The starting design was a nanobody set against cellular retinoic acid-binding protein 1 from Parachela, spanning a helical patch and a neighbouring strand.

Target: MADITGTYKLTSSEHFDDYLKAVGVNFILRKLATTVESATVEITKNGEEYTIKTTTAVKSAEIKFKLGEPFTEHTMDGRDVETTFTLEGNLLKQVQHDIKGGFDSFSDREFNGDELITTMRCKDAVAVRKYKKE

Starting binder: QVQLVESGGGLVQAGGSLRLSCAASGSDSDSNFRGWYRQAPGKQRELVAAIASGDITAYADSVKGRFTLSRDNAKNTVYLQMNSLKPEDTAVYYCNVMTFDDYWGQGTQVTVSS

Structure prediction before any mutation:
């Protein structure tokens, strides 16, 4: 399995407002999140447990998980979802299933050396956010 | 721990003005977010104004042009200047500093009489 640990800083963001709208983020928070192009993703591993800490100008969140094990996630956008992470080579896949029977959402993270490409999908929205490892 | 001190609420006539203050102290996240929410009786809490990194602001349509956020970083304080107040602005106003989980101030009552 690829070593995905490190600290990654956002370098580009495309269609993120479309994704935020699709997952139900209100206009004010979407405006702030898309106007301030700053995000840091820190990934650490302790044994089999991963921690992903995401820090933005608007909100910070931290999730802990083991690969293949479902857990309840309170998302940065405010949903309660059942989340499963899998790692396929250098591709970390995240599937979020709305506990209340709404919609699913997906984030695929591709780790290529010092570059991280995150593709976020919900309904017909596709956002691509790129990060550089520090 | 983040500690919030909200002030500036009160009773005011329609068309009047109030200035709310939210002073934050203690441990903080890497986020510079400060936001004002309000909750009227029987309504859900709604975000009305927020300021983030680089002093970027956003407002709900219902308050745009009437409410203005500012920040004094030396005092770690965010101000909400509320002008041209309407009875519909009557609510408890809450300050939020956004950390790993939502953290709320104690709230301050704003009552706008007609």

Residues are numbered sequentially along each chain, not by an antibody scheme. On the helical side, binder Leu47 in the framework and Ile56 and Ala58 in CDR2 covered target Ile28, Leu29, Lys31, Leu32, Thr35 and Val36. In CDR1, Phe33 lay against target Leu29, Leu32 and Val58, and Ser31 hydrogen-bonded to the backbone of target Ala57. In CDR3, Phe100 rested on target Lys53 and the strand from Ser60 to Glu62.

All structures and binding outcomes here were computed, not measured.

## Mutant 1: I56V

Binder Ile56 sat against target Thr35 and Val36. What I56V did, basically, was boost predicted binding, and this mutant became the current lead.

Valine, one carbon smaller, kept both contacts, while binder Phe100 picked up target Leu29, Asp77 and Gly78. The trim may have let the binder settle differently, but the local contacts did not explain the gain.

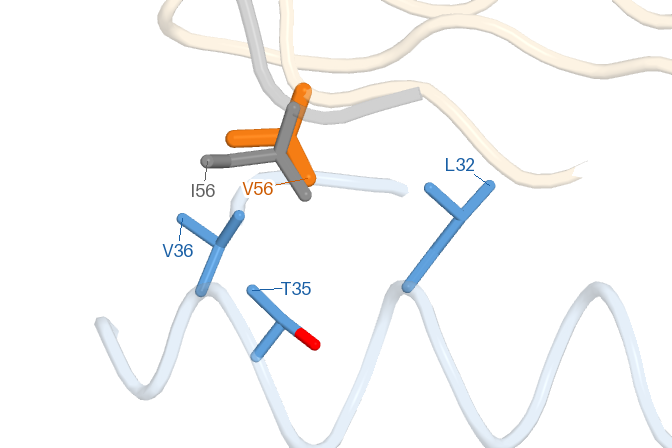
I56V beside target Leu32, Thr35 and Val36, with the old side chain gray, the new one orange and target residues blue. Only one of the repeated predictions is pictured each time, with dashes for its possible hydrogen bonds; a bond that most other predictions lack is treated as absent in the text.

## Mutant 2: A52P+A58L+Y59K+F100I

Binder Ala52 touched target Leu32, Ala58 met target Ile28, Lys31 and Leu32, and Tyr59 grazed target Phe27 and Ile28. Binder Phe100 lay on target Leu29 and Met76 to Gly78. The edits left the nanobody a far weaker predicted binder.

No reliable pose emerged. Proline may have strained CDR2, or leucine crowded the helix, but the effects could not be separated.

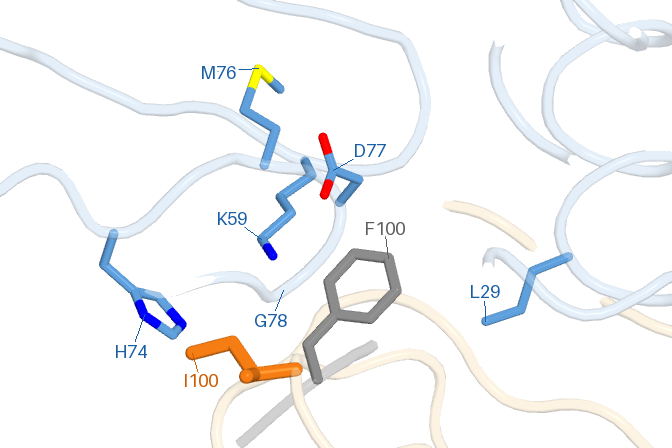
F100I with target Leu29, Met76, Asp77 and Gly78.

## Mutant 3: S53R+D101G

Binder Ser53 leaned on target Ala57, while binder Asp101 had no lasting partner. The prediction was that S53R+D101G strengthened binding greatly, and both edits were carried forward.

Binder Arg53 hydrogen-bonded to target Ser38, and the pose shifted. CDR3 gave up some contact with target Leu29 and Asp77, but its Met98 and Phe100 formed backbone hydrogen bonds with target Ser60, as paired strands do. Glycine's flexibility may have allowed this pairing, though neither edit was tested alone.

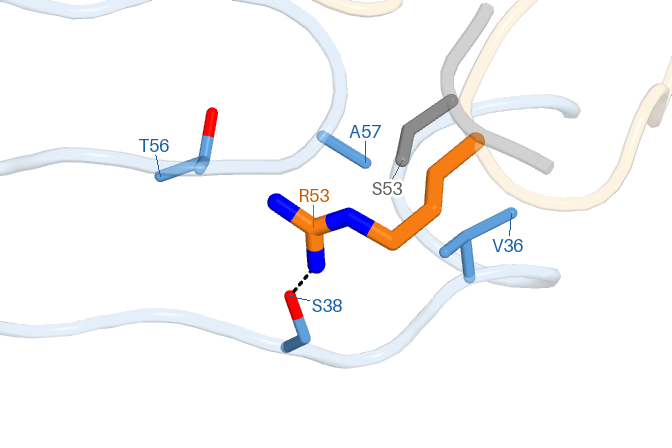
S53R with target Val36, Ser38, Thr56 and Ala57.

## Mutant 4: A50V+I51V+A58I+G101L

Binder Ala50 and Ile51 brushed the target helix around Leu32, where binder Ala58 sat more firmly. Binder Gly101 just reached target Ser60. With these edits in place, the binder was predicted to underperform the current lead by a wide margin.

It could not be placed with confidence. Three edits added bulk close to the target, so crowding was a plausible cause.

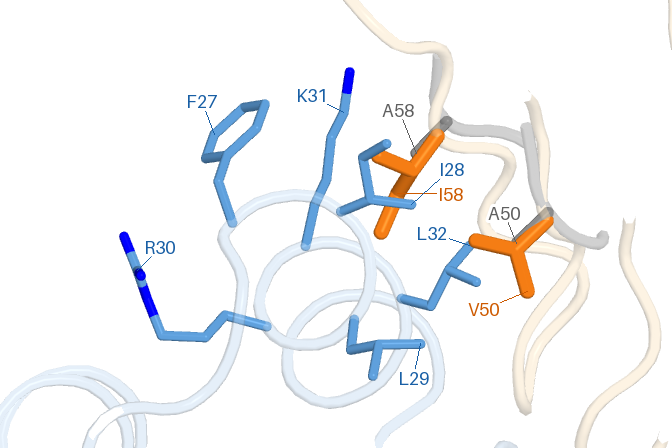
A58I and A50V, laid onto the earlier pose, beside target Phe27 to Leu32.

## Mutant 5: R53L+Y59G+M98L+T99S

Binder Arg53 bonded to target Ser38, and Met98 touched target Leu29, Val58 and Lys59 besides pairing with Ser60. Binder Tyr59 and Thr99 skimmed target Ile28 and Ser60, respectively. With these edits, the design ranked far below the current lead in predicted binding.

Binder Leu53 traded the Ser38 bond for contact with target Val36 and Ala57, including a backbone bond to the latter. Binder Leu98 kept only target Lys59. A loosened hold on the strand probably contributed.

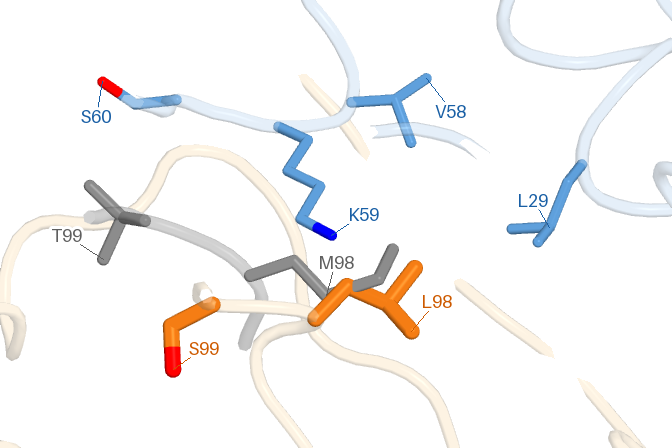
M98L and T99S with target Leu29, Val58, Lys59 and Ser60.

## Mutant 6: A58G+M98W+T99Y+F100N

Binder Ala58 sat on the helix, while Met98 and Phe100 paired with target Ser60 and Thr99 grazed it. Phe100 also covered target Lys53, Ala61 and Glu62. The computed binding verdict on these edits: improved. This mutant became the current lead.

Both backbone bonds survived. Binder Trp98 spread across target Lys59 to Ala61 and His74 to Met76, Tyr99 rested on target Ser60, and Asn100 added a hydrogen bond to the backbone of target Glu62. Binder Gly58 barely reached the helix. The broad indole and the polar amide plausibly suited the exposed strand, although the credit belonged to the set.

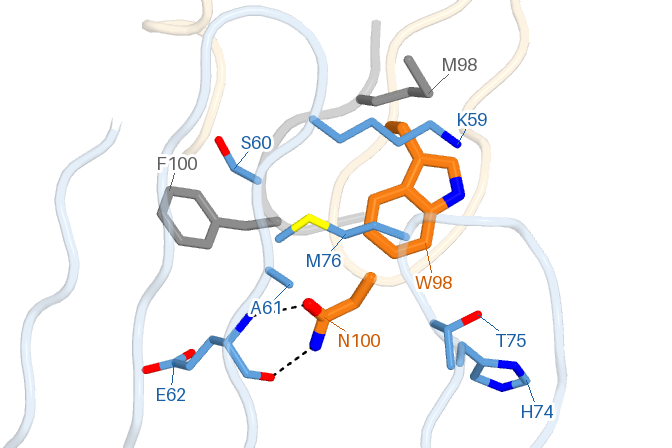
M98W and F100N with target Lys59 to Glu62 and His74 to Met76.

## Mutant 7: R53K+V56F+G58L+Y59N

Binder Arg53 held target Ser38, Val56 touched target Leu32, Thr35 and Val36, and binder Gly58 and Tyr59 skimmed the helix. What these edits did, basically, was reduce predicted binding.

Lysine kept the hydrogen bond, phenylalanine kept valine's partners, and binder Leu58 met target Lys31 and Leu32. However, binder Phe33 lost target Leu32, suggesting that the added bulk disturbed the fit.

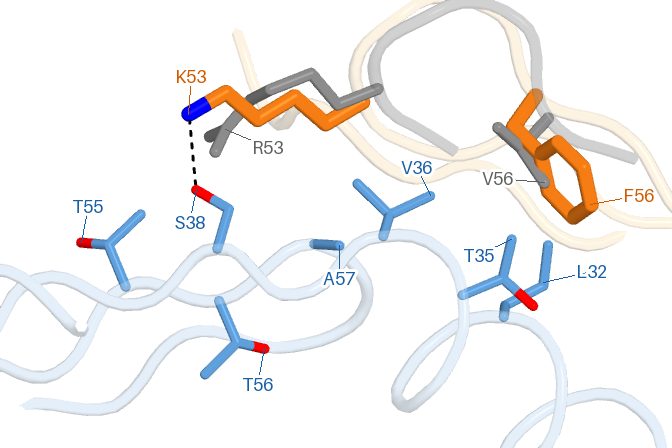
V56F and R53K with target Leu32, Thr35, Val36, Ser38 and Ala57.

## Mutant 8: R53K+N100L

Binder Arg53 bonded to target Ser38, and Asn100 to the backbones of target Ser60 and Glu62. R53K+N100L left the nanobody a weaker predicted binder.

The Ser38 and Glu62 bonds disappeared, and binder Trp98 came away from target Thr75 and Met76. Leucine's side chain cannot hydrogen-bond, which may explain part of the loss.

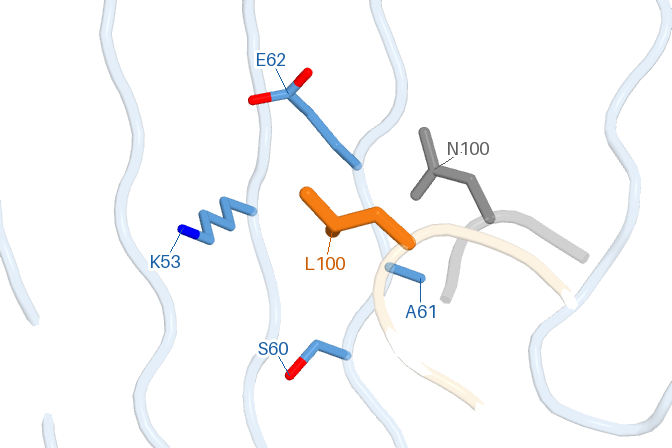
N100L with target Lys53 and Ser60 to Glu62, the old binder laid onto the new pose.

## Mutant 9: T57I

Binder Thr57 made only glancing contact with target Leu32. The prediction was that T57I weakened binding.

Isoleucine touched that leucine just as lightly. Binder Phe33 lost it, while Arg53 gained packing and a backbone bond with target Ala57. These mixed changes gave no clear explanation.

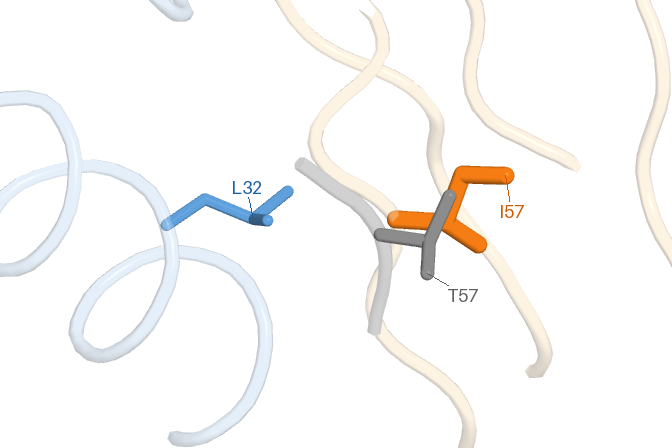
T57I beside target Leu32.

## Mutant 10: F33W+A52G+Y59F+N100V

Binder Phe33 nestled among target Leu29, Leu32 and Val58, Ala52 touched target Ala57, Tyr59 brushed target Ile28, and Asn100 bonded to the strand. With these edits in place, the binder fell far short of the current lead in modelled binding.

No dependable pose was found. Tryptophan may have overfilled the hydrophobic patch, and valine lacked asparagine's hydrogen-bonding amide.

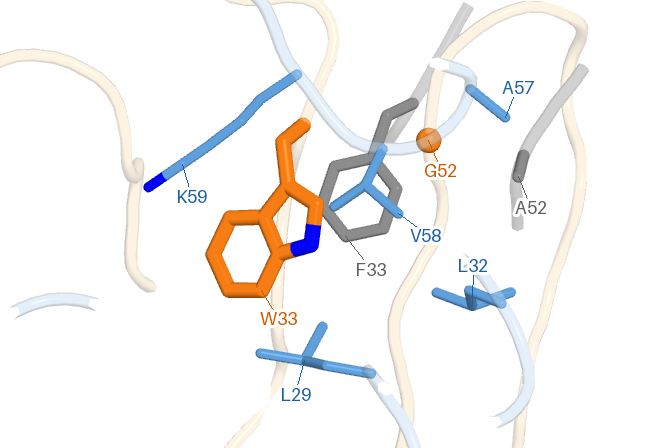
F33W and A52G with target Leu29, Leu32, Ala57 and Val58.

## Mutant 11: A50M+A52I+V56I+W98P

Binder Ala50 grazed the helix, Val56 rested on it, Ala52 met target Ala57, and Trp98 bridged the target's Ser60 and His74 strands. With these edits, the design ranked far below the current lead as a predicted binder.

Its placement was uncertain. Proline has neither a backbone NH nor a broad aromatic face, so it may have undone the strand contact, though the larger CDR2 residues could also have hurt.

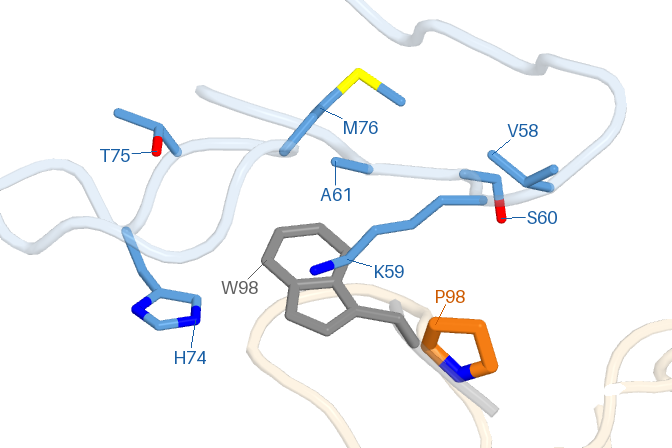
W98P with target Val58 to Ala61 and His74 to Met76.

## Mutant 12: S31N

In the current lead, binder Ser31 had no stable target contact. The computed binding verdict on S31N: about steady, and the edit was not kept.

Asparagine reached the backbone of target Thr56. An exposed hydrogen bond often just replaces one to water, which may be why it brought no clear gain.

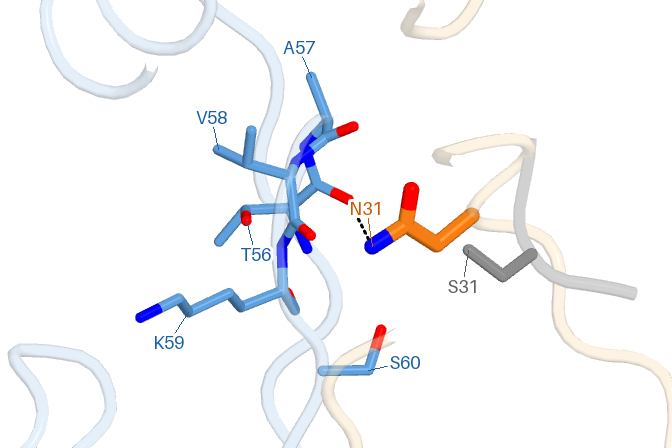
S31N beside target Thr56 to Ser60.

## Mutant 13: N32A

Binder Asn32 had no persistent partner on the target. What N32A did, basically, was leave predicted binding about as it was, so the current lead stood.

Alanine made no steady contact either, although binder Tyr99 gained a hydrogen bond to target Glu62. The edited side chain apparently mattered little.

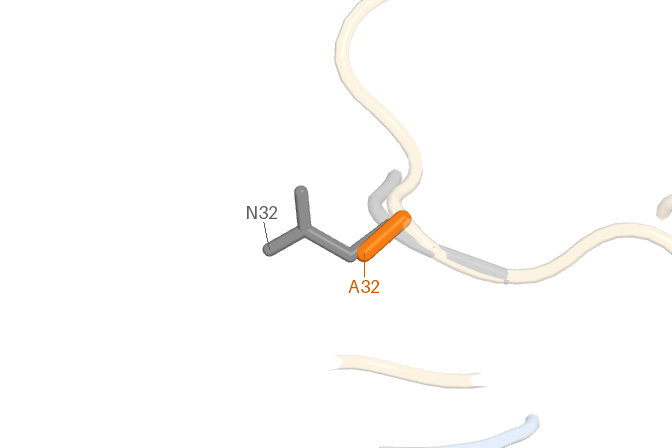
N32A, with no target residue near enough to draw.

## Mutant 14: R53P+Y99Q

Binder Arg53 bonded to target Ser38, and Tyr99 lay on target Ser60. R53P+Y99Q left the nanobody a roughly equal predicted binder and was not adopted.

Both contacts vanished, along with some helix packing. Binder Pro53 met target Val58 instead, and binder Trp98 and Asp102 gained hydrogen bonds to target Ser60 and His74, respectively. Gains and losses may have cancelled.

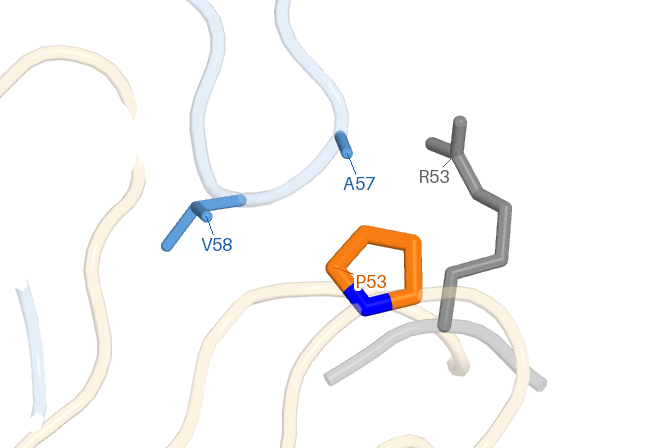
R53P with target Ala57 and Val58, the old binder laid onto the new pose.

## Mutant 15: F33V+A52P+T57L+Y99H

Binder Phe33 covered target Leu29, Leu32 and Val58, Ala52 touched target Ala57, Thr57 grazed target Leu32, and Tyr99 met target Ser60. The prediction was that these edits weakened binding greatly.

No convincing pose remained. Losing the aromatic ring at 33 or constraining CDR2 with proline could each have contributed.

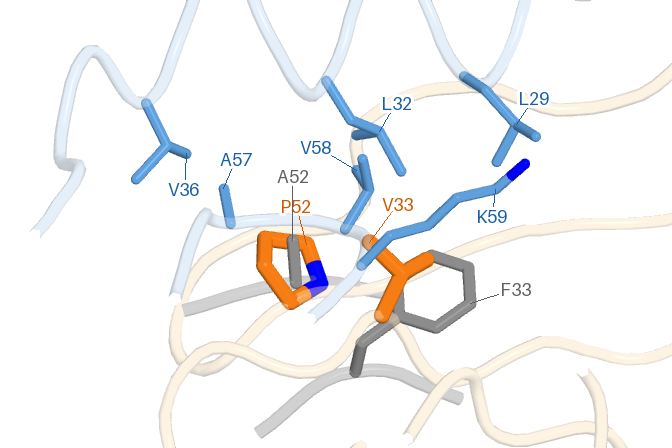
F33V and A52P, laid onto the earlier pose, with target Leu29, Leu32, Ala57 and Val58.

## What the predictions favored

The best design was mutant 6, carrying S53R+I56V+A58G+M98W+T99Y+F100N+D101G. It had a confidently modelled interface and far better predicted binding than the start.

Final binder: QVQLVESGGGLVQAGGSLRLSCAASGSDSDSNFRGWYRQAPGKQRELVAAIARGDVTGYADSVKGRFTLSRDNAKNTVYLQMNSLKPEDTAVYYCNVWYNGDYWGQGTQVTVSS

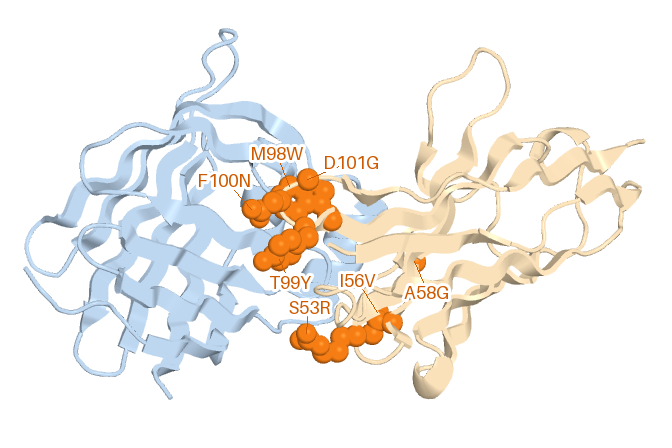
The final complex, with the target pale blue, the binder pale orange and side chains changed from the start as orange spheres.

The predictions favored a binder that gripped two surfaces. The target's helical patch took hydrophobic side chains: binder Phe33, Leu47 and a compact Val56. The strand around target Ser60 took backbone pairing from binder positions 98 and 100, best with a broad aromatic at 98 reaching target His74 to Met76, a small amide at 100 and glycine at 101. Binder Arg53 supplied a bond to target Ser38 but was not indispensable, and single edits at binder 31 and 32 changed little.

The predictions disfavored isoleucine at binder 57. They also went against every combination that replaced binder Phe33 or Ala52, enlarged Ala50, or placed a bulky residue at 58, leucine or proline at 98, or an aliphatic side chain at 100. Those edits came in groups, so each is a caution rather than an isolated cause.